# Designing a minibinder for ClpS

The target is the ATP-dependent Clp protease adapter protein ClpS from Mastigocoleus.

Target sequence: MSVETIEKRSTSRKIAPRYRVLLHNDPFNSMEYVVQVLLTTVPSLTQPQAVSIMMEAHTSGVALVITCALEHAEFYSETLKENGLTSTIEPED

Starting binder sequence: SPAALAQRTKNLLEYVKRLVKRAKGDVATLVKYHRKVLYVILDYFEMEGIDDKKLMQKVIDIIYNQFVKATKKRDPKVAKEFVKAVKADDQ

Co-folded model of the target and the binder:
């Protein structure tokens, strides 16, 4: 499928609601591992952002990783889970 | 960066394997999942500000080939139907 075809079909998708990708507290993995998985999974995150997200999940039980289109949120959340982390998604209001 | 794109593509290829298994041989579901992954690729290039249509097409082709390969390994008849359905969807 060509780039042009995909771009054309994406127009209708852009009116759909965005989704929050959430990271939950993890008492089993080290803080360093959580940060590395975040950086590997979500390449737009900087190291300080990944550390901040890990610390928020640790202290508050849940942290926002990123808000994005549903398809991307599902991909990120499933990738986090594949690496042993706990993640959910929810629609942005 | 080239390293970030390579890691991203590796993550997507593993995701494709999981999606093909989850589809359980249903061609309509495979087409839906294929389109979903293509949207992830488009969004990634947009988010990163990568304006390289040839590179994007290369990643799209890699993902399509993985869908075909994974589907064919499971059921060659379904793979033929998937290829036909994707060609029809491309119009």
């Amino acid at each position: 499928m060509s780039v042009e075809t995909i771009e054309k079909r994406s127009t209708s998708r852009k009116i759909a609601p965005r989704y929050r990708v959430l990271l939950h507290n993890d008492p089993f993995n080290s803080m360093e591992y959580v940060v590395q998985v975040l950086l590997t999974t979500v390449p737009s995150l900087t190291q300080p952002q990944a550390v901040s997200i890990m610390m928020e999940a640790h202290t508050s039980g849940v942290a926002l990783v990123i808000t994005c289109a549903l398809e991307h949120a599902e991909f990120y959340s499933e990738t986090l889970k594949e690496n042993g982390l706990t993640s959910t998604i929810e629609p942005e209001d | 960066s080239p390293a970030a794109l390579a890691q991203r593509t590796k993550n997507l290829l593993e995701y494709v394997k999981r999606l093909v298994k989850r589809a359980k041989g249903d061609v309509a579901t495979l087409v839906k999942y294929h389109r979903k992954v293509l949207y992830v690729i488009l969004d990634y290039f947009e988010m990163e500000g990568i304006d390289d249509k040839k590179l994007m097409q290369k990643v799209i082709d890699i993902i399509y080939n993985q869908f075909v390969k994974a589907t064919k390994k499971r059921d060659p008849k379904v793979a033929k139907e998937f290829v036909k359905a994707v060609k029809a969807d491309d119009q």

All structures and binding outcomes here are computer predictions, not measurements.

## The binder's helices against the target's

What happens when the starting binder takes two mutations, Asn11 to Arg and Ile60 to Val? Asn11 rests against the target's Phe75, and Ile60 against its Val3 and Ile6.

The pair comes out behind in the prediction, and the starting design remains the current lead. Arg11 leaves Phe75 to hydrogen-bond with the backbone of the target's Thr40, while the shorter Val60 reaches only Ile6. The binder's Arg8 also loses the target's Tyr76. The lost packing may outweigh the new bonding, though neither mutation is tested alone.

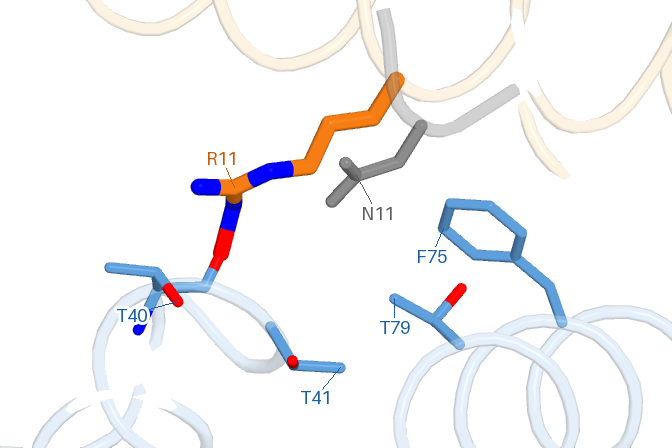
Asn11 to Arg near the target's Thr40 and Phe75, with the old side chain gray, the new one orange and target residues blue. Here and below, any dashes link polar atoms that lie close in one sampled model; the text goes by what most predictions agree on, which may be fewer bonds.

The binder's Lys36 lies against the target's Glu71 and forms a salt bridge with its Glu74. How does Lys36 to His fare?

The calculation strongly disfavors it and finds no reliable binding arrangement. Histidine is shorter than lysine and mostly uncharged at neutral pH, so it is probably a poor partner for this acidic patch.

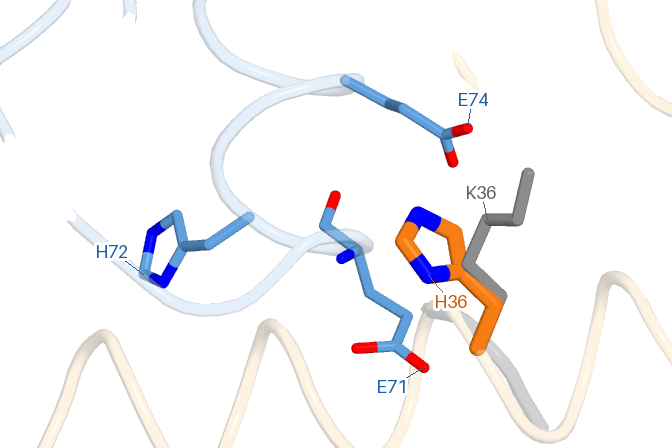
Lys36 to His, overlaid on the earlier pose, near the target's Glu71 and Glu74.

What about Leu38 to Asp together with Tyr39 to Glu? Leu38 contacts the target's Met1 and Ile6, and Tyr39 spans its Ile6, Ser10, Arg13 and Glu71.

These mutations are predicted to diminish binding sharply, leaving the placement of the binder uncertain. Carboxylates are costly to bury against a nonpolar residue such as Ile6, and Glu39 might also be repelled by Glu71. Either mutation could be responsible.

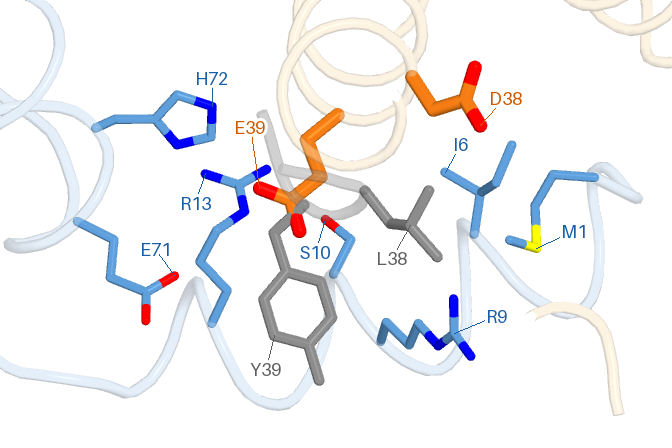
Leu38 to Asp and Tyr39 to Glu near the target's Met1, Ile6, Arg13 and Glu71.

The binder's Leu42 sits on the target's Ile6 and Glu7. What does Leu42 to Ile do?

The prediction is essentially unchanged, so the mutation is not kept. Ile42 retains both contacts and adds the target's Ser10. With the same size and hydrophobic character, the two side chains seem to fill this space about equally well.

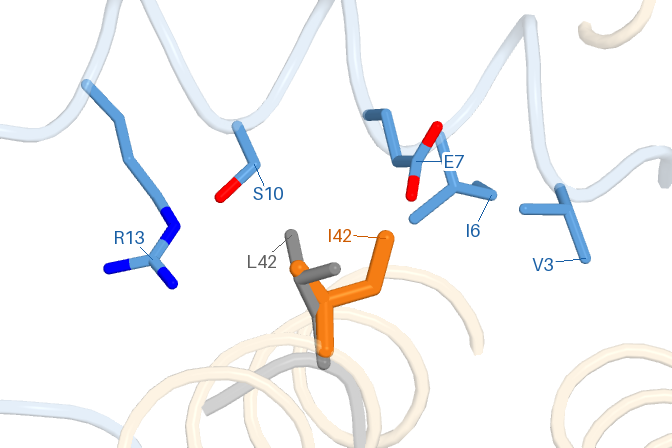
Leu42 to Ile beside the target's Ile6, Glu7 and Ser10.

How does the binder respond to Tyr15 to Phe? The tyrosine lies against the target's Phe75 and Glu78.

The variant falls far behind in the prediction, with no dependable model of the complex. Only a hydroxyl has been removed. It may suit the polar surroundings of Glu78, but it makes no identified hydrogen bond to the target, so the contacts do not explain a loss this large.

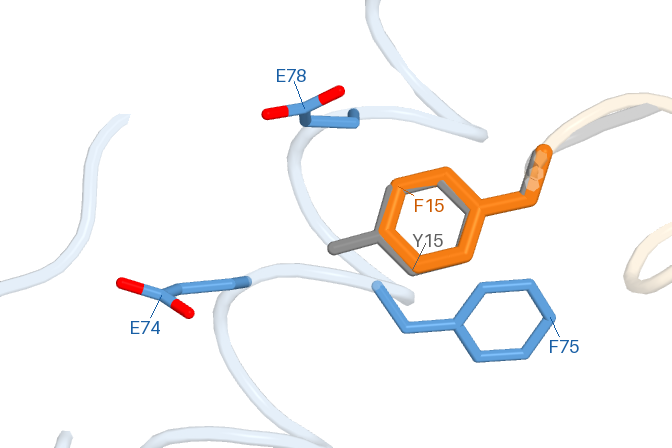
Tyr15 to Phe, overlaid on the earlier pose, near the target's Phe75 and Glu78.

Back at the binder's Leu42, which touches the target's Ile6 and Glu7, what is the effect of Leu42 to Ala?

This mutation is predicted to boost binding, and the variant becomes the current lead. Ala42 only grazes the target's Ile6 and Ser10, but contacts shift around it. The binder's Ala4 and Gln7 now reach the target's Pro43. The binder's Asp43 gives up a salt bridge to the target's Arg13 for a hydrogen bond to the backbone of its Ala69, and the binder's Tyr39 lets go of Ile6 and Ser10. Since isoleucine changed little, the benefit probably comes from removing bulk and letting the helices settle differently.

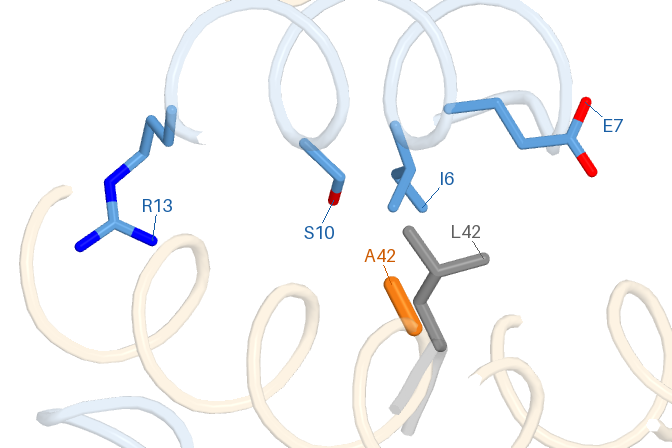
Leu42 to Ala beside the target's Ile6, Glu7 and Ser10.

## The charged and polar contacts of helices 1 and 2

With Ala42 in place, what follows from Arg35 to Pro plus Lys36 to His? Arg35 touches the target's like-charged Arg9, while Lys36 contacts its Glu71 and pairs with its Glu74.

The combination is heavily disfavored by the calculation, which cannot place the binder with confidence. His36 was already costly alone and may be enough to account for this. Proline could also disrupt the helix, canceling any relief from charge repulsion.

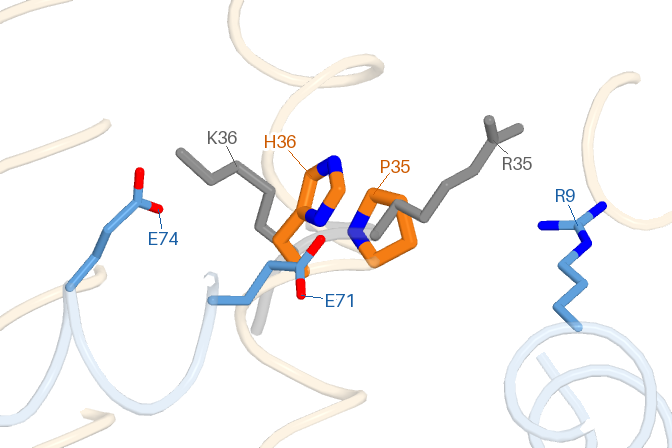
Arg35 to Pro and Lys36 to His, overlaid on the earlier pose, near the target's Arg9, Glu71 and Glu74.

In the current lead, Gln7 touches the target's Thr40 and Pro43, and Met47 reaches Ile66 and Cys68 on a target strand. How do Gln7 to Ala and Met47 to Leu perform together?

They come out far behind in the prediction. Ala7 makes no lasting contact, and Leu47 leaves the strand and merely brushes the target's His72. The binder also loses its hold on Pro43 and its hydrogen bonds to the backbones of Thr40 and Ala69. Two new salt bridges evidently do not compensate. Both replacements probably lack reach, although their effects cannot be separated.

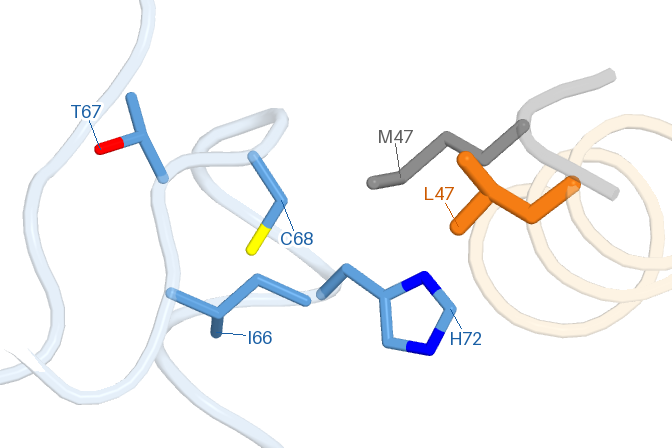
Met47 to Leu near the target's Ile66, Cys68 and His72.

Suppose instead that Gln7 to Leu is paired with Tyr15 to Phe. What happens at these sites, where Gln7 meets the target's Thr40 and Pro43 and Tyr15 its Phe75 and Glu78?

Predicted binding is greatly diminished, and no trustworthy pose emerges. Phe15 had the same effect by itself, so this trial reveals little about leucine at position 7.

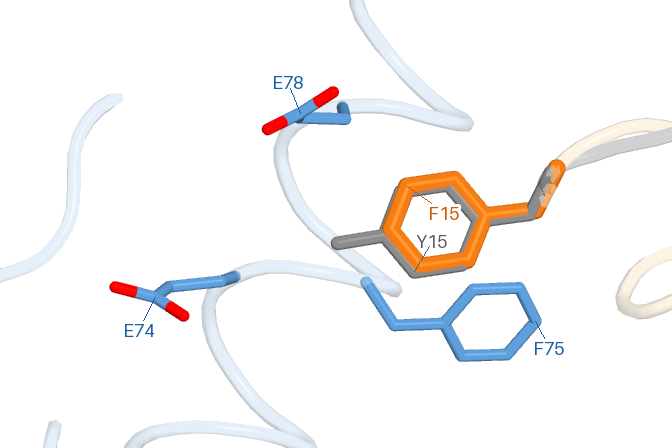
Tyr15 to Phe, overlaid on the earlier pose, beside the target's Glu74, Phe75 and Glu78.

The binder's Arg8 hydrogen-bonds to the target's His72 and Tyr76, and the binder's Asp43 to that same histidine and the backbone of the target's Ala69. What comes of Arg8 to Phe with Asp43 to Ser?

The calculation favors the pair, and both mutations join Ala42 in the current lead. Phe8 settles against the target's Phe75, while Ser43 keeps a hydrogen bond to His72. Aromatic packing may be worth more here than the lost hydrogen bonds, and serine may be easier to bury than aspartate. The gain cannot be assigned to either alone.

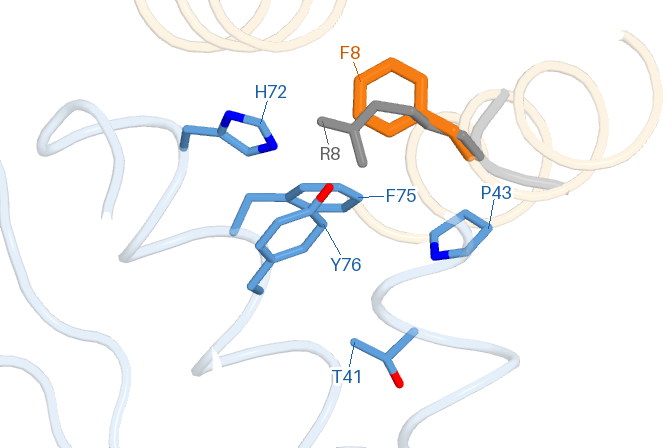
Arg8 to Phe near the target's His72, Phe75 and Tyr76.

What if this design takes Leu12 to Tyr and Ser43 to Met? Leu12 rests on the target's Phe75, and Ser43 bonds to its His72.

The variant is strongly disfavored by the calculation, and its position on the target is unresolved. Both new side chains are larger and may crowd the interface. Methionine also lacks the hydroxyl that serine offers His72.

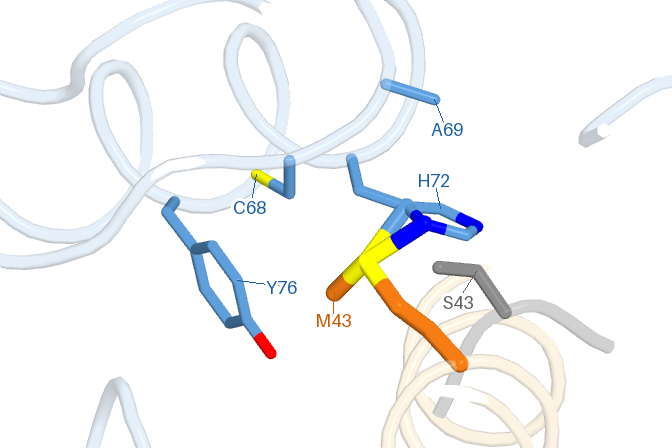
Ser43 to Met near the target's Ala69 and His72.

## The target's N-terminal helix and the Phe75 face

The binder's Arg35 sits next to the target's Arg9, and Leu38 covers the target's Met1 and Ile6. How do Arg35 to Trp and Leu38 to Met compare with the current lead?

They come out about level in the prediction and are not carried forward. Trp35 removes the like-charge pairing and spreads over the target's Met1, Thr5, Ile6 and Arg9, while Met38 touches only Ile6. Extra packing near the chain end may be worth little, or the two mutations may offset each other.

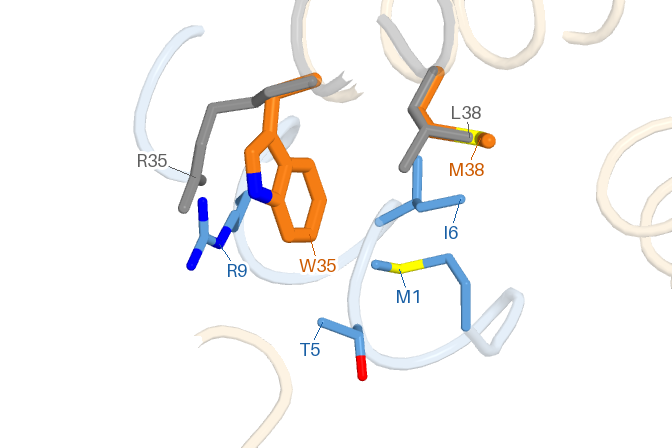
Arg35 to Trp and Leu38 to Met beside the target's Met1, Thr5, Ile6 and Arg9.

What is the result of Tyr15 to Ile with Lys53 to Arg? Tyr15 contacts the target's Phe75 and Glu78, and Lys53 touches its Val3 and forms a salt bridge with its Glu7.

A steep drop in binding is predicted, with no convincing docked structure. Arginine preserves the positive charge, whereas isoleucine discards both ring and hydroxyl. Given the result with Phe15, losing the tyrosine is the likelier cause, though Arg53 is not cleared.

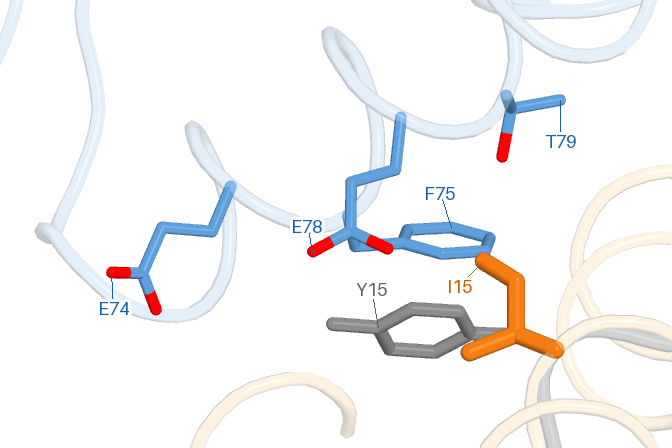
Tyr15 to Ile, overlaid on the earlier pose, near the target's Phe75 and Glu78.

The binder's Tyr44 leans on the target's His72, and Met47 on its Ile66 and Cys68. Where do Tyr44 to Trp and Met47 to Ile leave the design?

It falls behind in the prediction. Trp44 still meets His72, but Ile47 keeps only Cys68. As with leucine earlier, a branched side chain seems unable to match methionine's reach, although the larger ring at position 44 could also contribute.

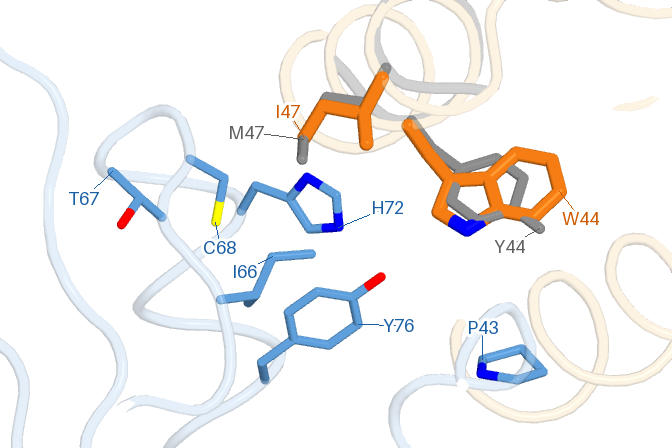
Tyr44 to Trp and Met47 to Ile near the target's Ile66, Cys68 and His72.

How do Gln7 to Phe and Glu48 to Gln affect the interface? Gln7 contacts the target's Thr40 and Pro43, while Glu48 just skims its Ser44.

The calculation disfavors this pair. Both new residues keep the same partners, and the binder's Asn11 gains a contact with the target's Thr79. Nothing in these contacts accounts for the decline.

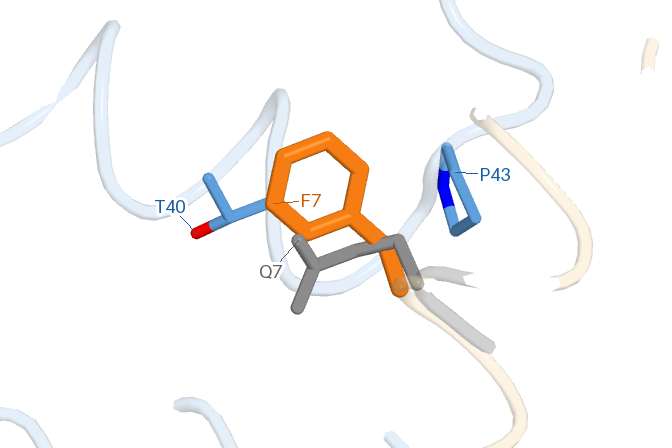
Gln7 to Phe beside the target's Thr40 and Pro43.

The binder's Leu38 and Asp90 both touch the target's Met1, and Leu38 also meets its Ile6. What do Leu38 to Lys and Asp90 to Glu bring?

Predicted binding stays about the same, and the current lead stands. Lys38 keeps both contacts, presumably through its long hydrocarbon stem. Glu90 gains a hydrogen bond to the backbone of Met1 as the binder's Gln57 loses one, which may be an even trade.

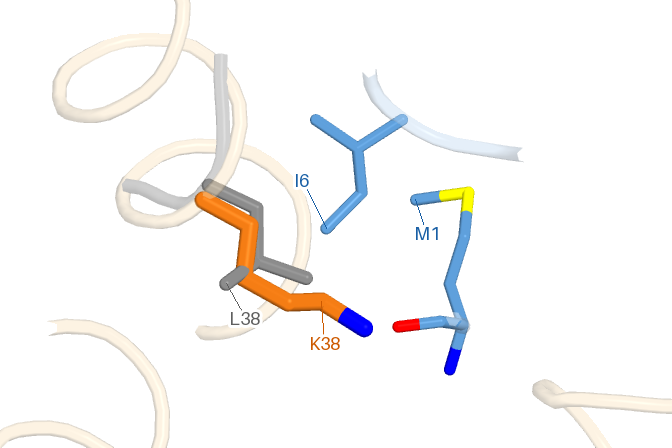
Leu38 to Lys beside the target's Met1 and Ile6.

What happens with Ala4 to Lys and Leu12 to Phe? Ala4 sits against the target's Pro43, and Leu12 against its Phe75.

Together they are predicted to diminish binding markedly. Each new residue keeps its predecessor's partner, so the contacts offer no clear explanation. Added bulk at either site may keep helix 1 from seating well.

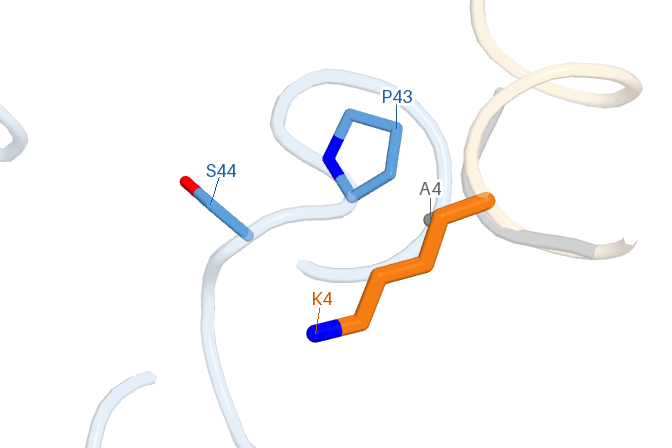
Ala4 to Lys near the target's Pro43 and Ser44.

The binder's Met56 covers the target's Val3 and Ile6. How does Met56 to Arg turn out?

The calculation shows no real preference, and methionine stays. Arg56 leaves those hydrophobic residues to form a salt bridge with the target's Glu7, and the binder's Lys53 loses contact with Val3. The new ion pair appears roughly to repay the lost packing.

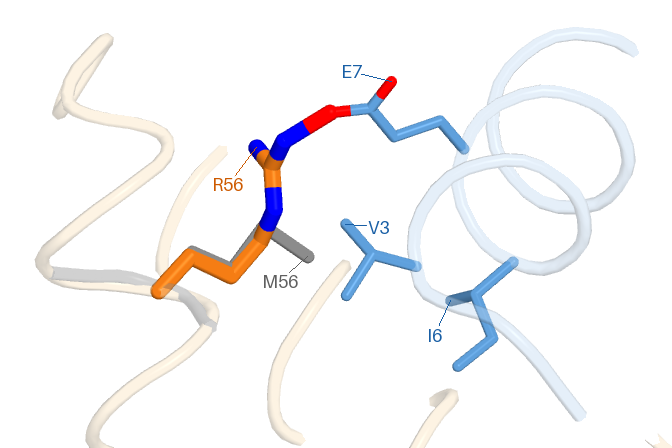
Met56 to Arg near the target's Val3, Ile6 and Glu7.

What does Leu12 to Phe do by itself, where the binder's leucine meets the target's Phe75?

It comes out behind in the prediction, though by less than when paired with Lys4, which suggests that the lysine added a cost of its own. Phe12 still touches Phe75, so the contacts say little about why. Together with the Tyr12 trial, the result suggests that an aromatic ring fits this space less well than leucine.

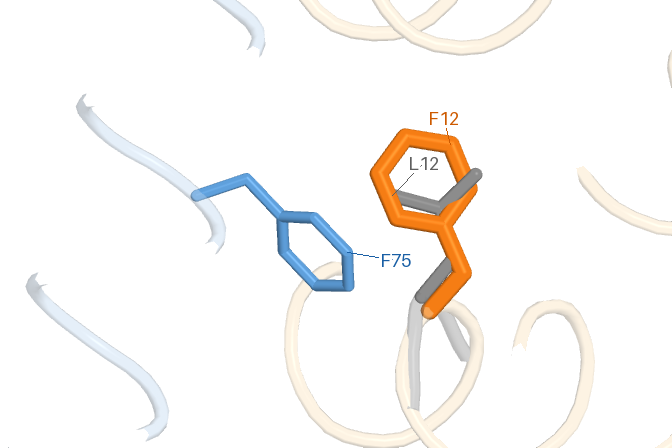
Leu12 to Phe beside the target's Phe75.

## The resulting design

The best design overall carries Arg8 to Phe, Leu42 to Ala and Asp43 to Ser. It comes out far ahead of the starting binder in the prediction, and its interface is modelled with confidence.

Final binder sequence: SPAALAQFTKNLLEYVKRLVKRAKGDVATLVKYHRKVLYVIASYFEMEGIDDKKLMQKVIDIIYNQFVKATKKRDPKVAKEFVKAVKADDQ

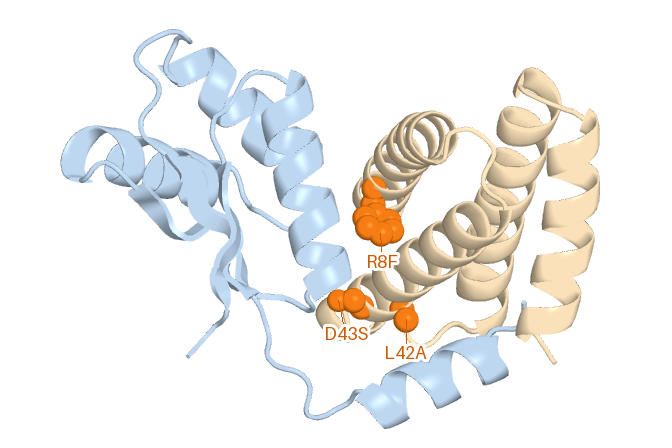
The final complex, with the target pale blue, the binder pale orange and the side chains that differ from the start as orange spheres.

## What ClpS wants from a binder

The predictions favor an interface centered on the target's Phe75, surrounded by the binder's Phe8, Asn11, Leu12, Tyr15 and Val40. They prefer leucine to an aromatic ring at position 12, and tyrosine at 15, where even phenylalanine is costly. The target's nearby Glu74, Glu78 and Glu82 are met by the binder's Lys36, Arg22 and Arg18, respectively. Of these only Lys36 is tested, and it appears to need a long, positive side chain.

On the binder's helix 2, the predictions favor small residues: alanine at 42 and, alongside Phe8, serine at 43 to hydrogen-bond with the target's His72. Met47 appears to supply the reach to the target's Ile66 and Cys68, while Ala4 and Gln7 suit the area around its Pro43. Binder positions 35, 38 and 56, facing the target's N-terminal helix, tolerate more variety without a predicted gain.

The calculations argue against replacing Tyr15 or Lys36 and against enlarging position 12. With less certainty, because the mutations came in pairs, they also discourage acids at 38 and 39, bulk at 4 and 43, and branched side chains at 47.